Tuning a nanobody against Schistosoma dynein light chain

This site on the Schistosoma dynein light chain asks a binder to handle several kinds of chemistry at once. A strand offers backbone hydrogen bonds, a neighboring helix carries acidic side chains that are costly to pull out of water, and both contribute hydrophobic groups for a nanobody to cover.

The target sequence is: MSYLNAVIKDSDMDRYMQEEALTVAADGMDKHGIDKDMASHLKQYFNLKYGRTWHCIVGKQFGSDVSYEEQGFLYFFLGDRSFLLFKSG

The starting nanobody, a VHH of 124 residues, is: QVQLQESGGGLVQPGGSLRLSCAASGFTLSKYTMSWVRQAPEKGLEWVSTINSNGGRTYYKDSVKGRFTVSRDNAKNTLYLQMNSLKPEDAAQYYCARGHVKLQIENKLLFTLRGQGTQVTVSS

Here is the predicted structure of the unmutated complex.
């Protein structure tokens, strides 16, 4: 498949941050075969660019409820995976 | 400072060939999946080809498969599109782009970066 299908499910980020997260996550999925590495790729990018502390969970199916800082929450589908990205710390 | 610069467009007859170049500056091209997209007058952006950051895998829109070849020279930080057997329907402004995601609800292609493009004109 030449591109990854994406759906943003919930977020408090502005559009620029949402779209950046999606494209960075897509690069992570291109480079890595396991969910943990995909999560680390996105988390490390956001820690570097936006400051600590970001957390990321990647999987096919999970429920979540997390507390997060302003402009620090994004939940989305990308390809066959769900991503939860949030800032807390 | 992060920039993509396309070049190599021009006027060509049907059946002709052109080689497009995309020079990257301000970032390391080899870290990213890169795409070629195009826009004809009064049309939206159309995906043409993708080359991923690892494995060197390439992907093409069906209508250009067998005629176009995407490649990269990571030492020169440059992306290429070799276009052979050009047809009138290939005429468009061609852009290189970083990232390749489709937002389903918005029906929108996402790129983190795109150049200003280079024009390809095919006339009989």
């Amino acid at each position: 498949m030449s591109y990854l299908n994406a759906v943003i499910k919930d977020s408090d980020m502005d559009r620029y941050m949402q779209e950046e997260a999606l494209t960075v996550a897509a690069d992570g999925m291109d480079k890595h075969g396991i969910d943990k590495d995909m999560a680390s790729h996105l988390k490390q990018y956001f820690n570097l660019k936006y400051g600590r502390t970001w957390h990321c969970i990647v999987g096919k199916q999970f429920g979540s409820d997390v507390s997060y800082e302003e402009q620090g929450f994004l939940y989305f589908f990308l390809g066959d995976r769900s991503f939860l990205l949030f800032k807390s710390g | 400072q992060v920039q993509l610069q396309e070049s190599g467009g021009g006027l060509v007859q049907p059946g002709g060939s052109l080689r497009l170049s995309c020079a990257a500056s301000g970032f390391t091209l080899s870290k990213y999946t890169m795409s070629w997209v195009r826009q004809a007058p009064e049309k939206g952006l159309e995906w043409v080809s993708t080359i991923n950051s690892n494995g060197g895998r390439t992907y093409y829109k069906d209508s250009v498969k067998g005629r176009f070849t995407v490649s990269r020279d990571n030492a020169k930080n440059t992306l290429y599109l070799q276009m052979n057997s050009l047809k009138p329907e290939d005429a468009a402004q061609y852009y290189c782009a970083r990232g390749h995601v489709k937002l389903q609800i918005e029906n929108k292609l996402l790129f983190t970066l795109r150049g200003q493009g280079t024009q390809v004109t095919v006339s009989s």

All structures and outcomes here are computed predictions, and none has been tested at the bench. Numbering runs sequentially along each chain, without an antibody scheme.

In the starting model, the binder's CDR3 pairs with the target backbone at Leu4 and Ala6 and lies against the helix, while CDR1 meets that helix at Asp27 and Asp30. Each mutant is made from the best design so far, called the reference, and compared with it.

The first mutant is K102F in CDR3. Binder Lys102 rests against target Tyr3, and its backbone hydrogen bonds to that of target Leu4 and Ala6. Predicted affinity is lower than for the starting design. The mutant cannot be placed on the target with confidence, so its contacts are unknown. Possibly a rigid ring fits less easily than a flexible lysine beside the paired backbones.

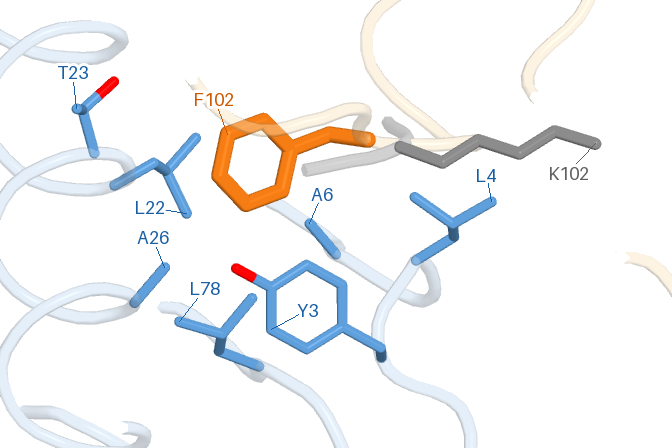
K102F is shown with the old side chain in gray, the new one in orange and target residues in blue, including Tyr3, Leu4, Ala6 and Leu22. Dashes in these pictures mark polar contacts in a single prediction; the description keeps to bonds found in a majority of the models.

T33Y changes binder Thr33 in CDR1, which hydrogen bonds to target Asp30. This mutant scores far below the reference and has no reliable binding geometry. Tyrosine keeps a hydroxyl but carries it much farther from the backbone, so it probably cannot reproduce the bond, and its ring may crowd the helix.

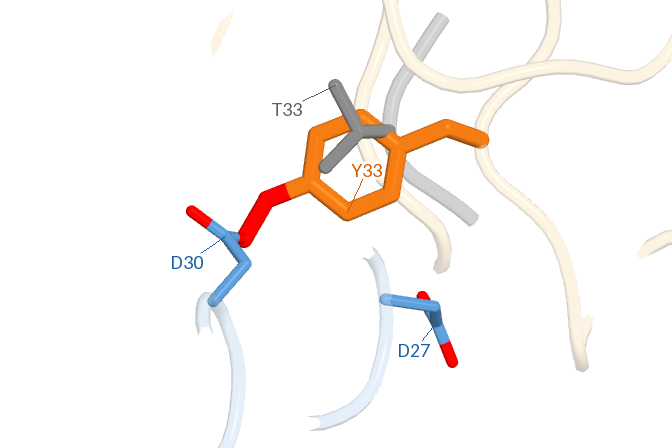
T33Y is shown beside target Asp27 and Asp30.

H100E replaces a CDR3 histidine that hydrogen bonds to the backbone of target Ser2 and leans on target Tyr3. Predicted affinity is much lower. No trustworthy pose emerges, but one plausible cost is bringing a carboxylate into the neighborhood of target Asp30, where like charges would repel.

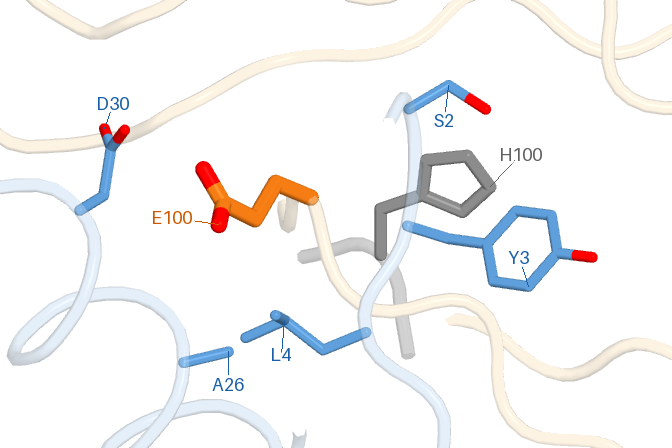
H100E is laid onto the reference pose, with target Ser2, Tyr3, Leu4, Ala26 and Asp30.

T33D exchanges binder Thr33, the hydrogen bond partner of target Asp30, for an acid. It scores below the reference, and its placement is uncertain. Ionized aspartate has no side-chain hydrogen to donate, so the mutation may turn an attraction into a repulsion.

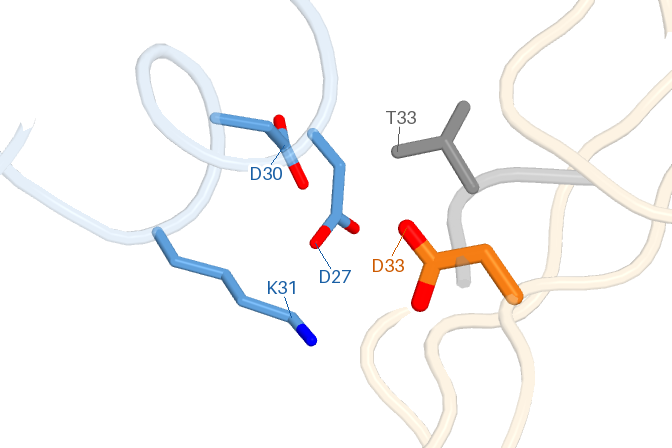
T33D appears with target Asp27, Asp30 and Lys31.

L110Y alters the CDR3 leucine that lies across Glu19, Leu22 and Thr23 of the target helix. The result is far lower predicted affinity, with no dependable picture of the new contacts. A long, flat ring with a polar tip is likely a poor substitute for a compact aliphatic group on this surface.

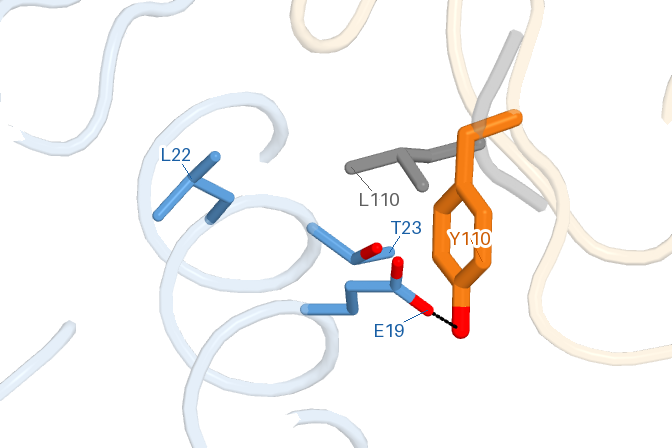
L110Y is drawn against target Glu19, Leu22 and Thr23.

N54M is in CDR2, where binder Asn54 has no consistent contact with the target. The mutant scores far below the reference and does not settle into a credible pose. The contacts do not explain this, although asparagine often supports turns and the loop's shape could be affected.

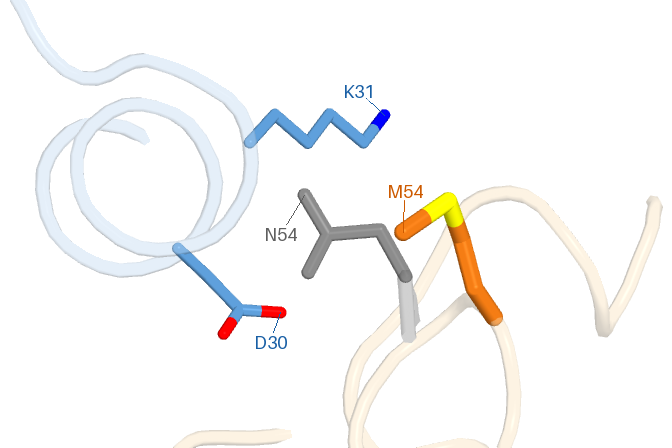
N54M is superimposed on the reference pose near target Asp30 and Lys31.

T33N puts a neutral amide where binder Thr33 bonds to target Asp30. Predicted affinity is lower, and the complex is again poorly defined. Since asparagine is uncharged and can donate hydrogen bonds, charge alone cannot account for the losses at this position. All the replacements so far reach farther than threonine, which suggests limited room.

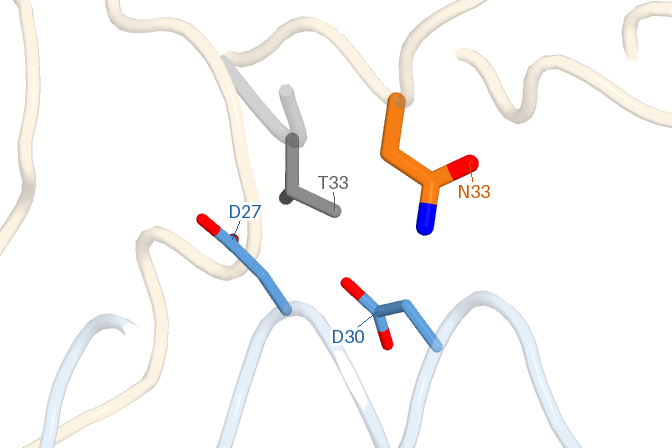
T33N is seen next to target Asp27 and Asp30.

Q104Y changes a CDR3 glutamine that hydrogen bonds to target Asn5, lies against Asn5 and Val7, and pairs its backbone with Ala6. It scores far below the reference. With no convincing pose to inspect, a reasonable guess is that tyrosine gives up the amide's hydrogen bond and disturbs the fit along the strand.

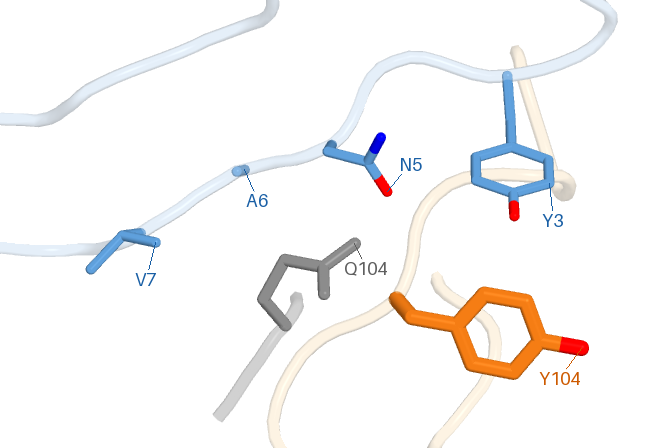
Q104Y is overlaid on the reference pose, with target Tyr3, Asn5, Ala6 and Val7.

T112Y enlarges binder Thr112, a CDR3 residue in contact with target Thr23. Predicted affinity is much lower, and the new contacts cannot be assigned reliably. A short side chain may let the loop approach the helix more closely than an aromatic ring allows.

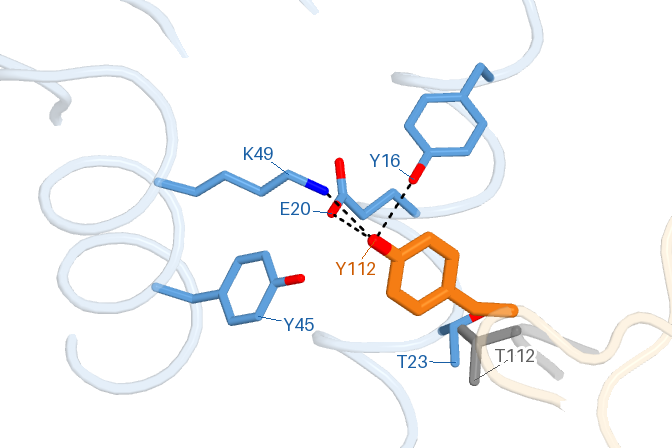
T112Y is shown among target Tyr16, Glu20, Thr23, Tyr45 and Lys49.

T33W trades binder Thr33 and its hydroxyl, bonded to target Asp30, for an indole. This mutant lands far below the reference, without a well-defined binding mode. Aromatic residues cost more here than aspartate or asparagine, as expected if space is tight. The starting design is still the reference.

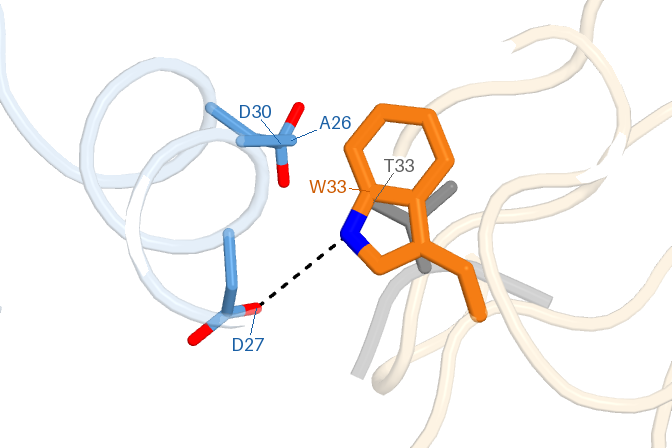
T33W is drawn with target Ala26, Asp27 and Asp30.

S53E changes binder Ser53 in CDR2, which only grazes target Asp30. Its predicted affinity is far lower. Where the mutant sits is unclear, but a longer, negatively charged side chain so near Asp30 would plausibly be repelled.

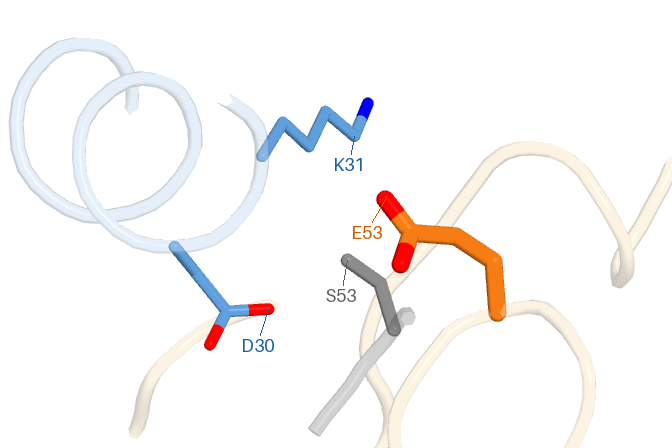
S53E appears beside target Asp30 and Lys31.

K31D reverses the charge of binder Lys31 in CDR1, which makes faint contact with the target's own Lys31. The mutant scores above the reference and takes its place. The new Asp31 only brushes target Asp30 and Lys31, and no salt bridge appears. Relief of repulsion between the lysines is a possible reason, though contacts this light cannot establish it.

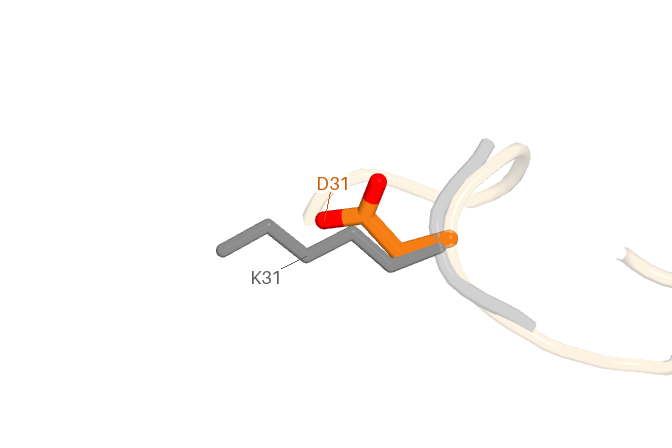
K31D is shown with the old binder laid onto the new pose and no target residue close enough to draw.

H100V is made on the K31D background. There, binder His100 hydrogen bonds to the backbone of target Ser2, rests on Tyr3 and pairs its own backbone with Leu4. Predicted affinity is higher, so K31D/H100V becomes the reference. Val100 makes only glancing contact with target Tyr3 and Leu4, so direct contacts do not explain the gain. Valine favors extended backbones and is cheaper to desolvate than histidine, either of which might help.

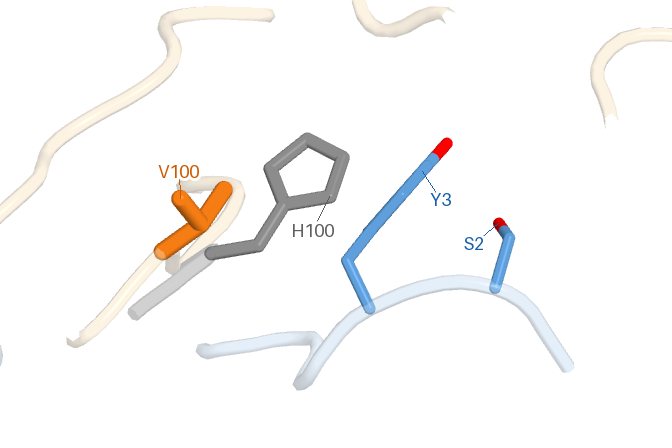
H100V is seen with target Ser2 and Tyr3.

T33A trims binder Thr33, which in the current reference hydrogen bonds to target Asp30 through both side chain and backbone. It scores above the reference, and K31D/T33A/H100V is carried forward. Ala33 keeps the backbone bond and nestles against Asp30. Binder Ser53 now bonds to Asp30 through its backbone and hydroxyl, and the backbone of binder Asp31 bonds to target Lys31. In exchange, binder Tyr32 loses contact with target Asp27 and Lys31, and binder Thr50 loses a hydrogen bond to the backbone of target Ser2. The smaller residue probably lets CDR1 and CDR2 close around Asp30, which fits the losses with every longer side chain tried here.

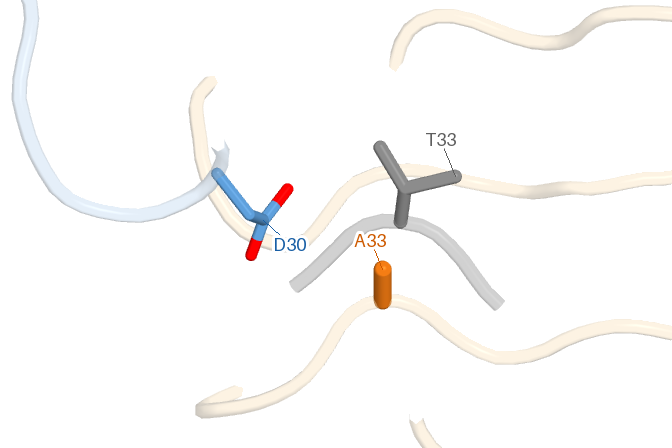
T33A is drawn next to target Asp30.

S53K places a positive charge at binder Ser53, whose backbone and hydroxyl now both engage target Asp30. Predicted affinity is about the same, and the reference keeps serine. Lys53 hydrogen bonds to the backbone of Asp30 instead, without forming a salt bridge. Binder Tyr32 and Thr50 regain their contacts with target Asp27 and Ser2, respectively, while binder Asp31 swaps its hydrogen bond to target Lys31 for simple contact. Binder Ala33 loses its packing against target Asp30, as does binder Ile105 against target Val7. The gains and losses appear to cancel.

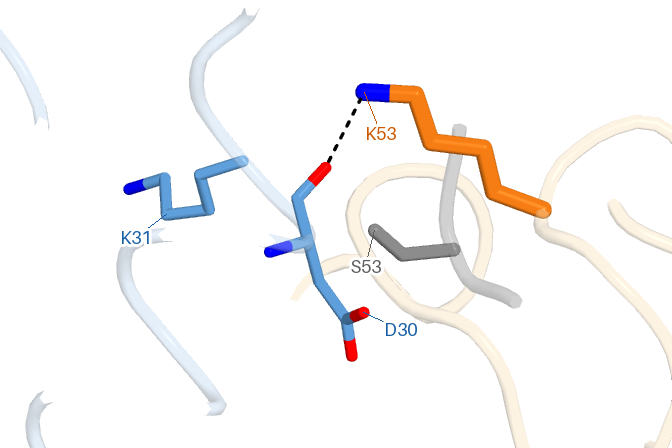
S53K is shown near target Asp30 and Lys31.

V100K replaces binder Val100, which in this reference just skims target Leu4. The mutant scores far below the reference, so valine stays. Yet Lys100 looks well connected: it pairs its backbone with Leu4, lies against Leu4 and Asp30, and forms a salt bridge with target Asp30. Binder Tyr32 and Val101 gain contact with target Asp27 and Leu22, respectively, while binder Ala33 and Ile105 lose their packing against target Asp30 and Val7. The salt bridge may not repay the cost of desolvating lysine and disturbing the fit around Asp30. Together with H100E, this suggests that the position tolerates neither charge.

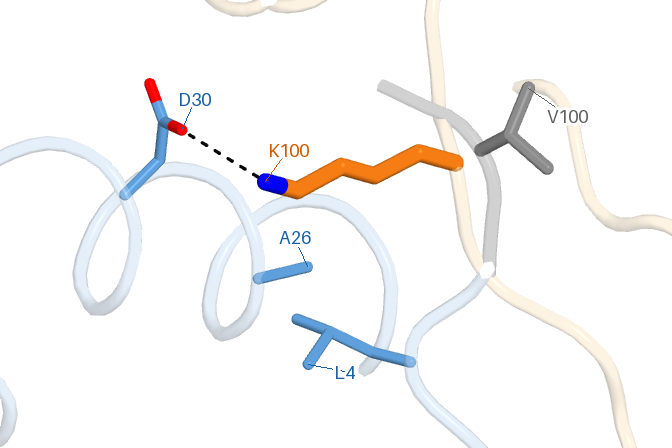
V100K appears with target Leu4, Ala26 and Asp30.

The best design overall is K31D/T33A/H100V, which has a confidently modelled interface and far higher predicted affinity than the start. Its sequence is: QVQLQESGGGLVQPGGSLRLSCAASGFTLSDYAMSWVRQAPEKGLEWVSTINSNGGRTYYKDSVKGRFTVSRDNAKNTLYLQMNSLKPEDAAQYYCARGVVKLQIENKLLFTLRGQGTQVTVSS

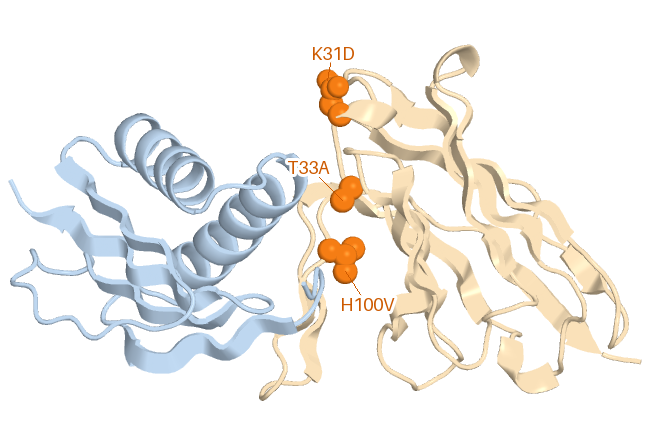
The whole final complex is shown with the target in pale blue, the binder in pale orange and the side chains of K31D/T33A/H100V as orange spheres.

The predictions favor a binder whose CDR3 runs along the target strand, with the backbones of Lys102 and Gln104 pairing with the target around Leu4 and Ala6. Aliphatic side chains supply the hydrophobic fit: binder Leu103 against target Ile8 and Leu22, Ile105 against Val7, and Leu110 against Glu19 and Leu22. Binder Thr112 meets target Thr23, binder Lys108 forms a salt bridge with target Glu19, and binder Trp47, Thr50 and Tyr59 gather around target Tyr3. Of these positions only 102, 104, 110 and 112 are probed by mutation, so the case for the others rests on modelled contacts.

Around target Asp30, the predictions favor a very small residue at binder position 33 and a hydrogen bond donor at 53, where serine suffices and lysine adds nothing. They also prefer aspartate to lysine at 31, a compact neutral valine at 100, and asparagine to methionine at 54. They argue against the aromatic replacements tried at 33, 102, 104, 110 and 112, against acids at 33 and 53, and against either charge at 100, even when it makes a salt bridge.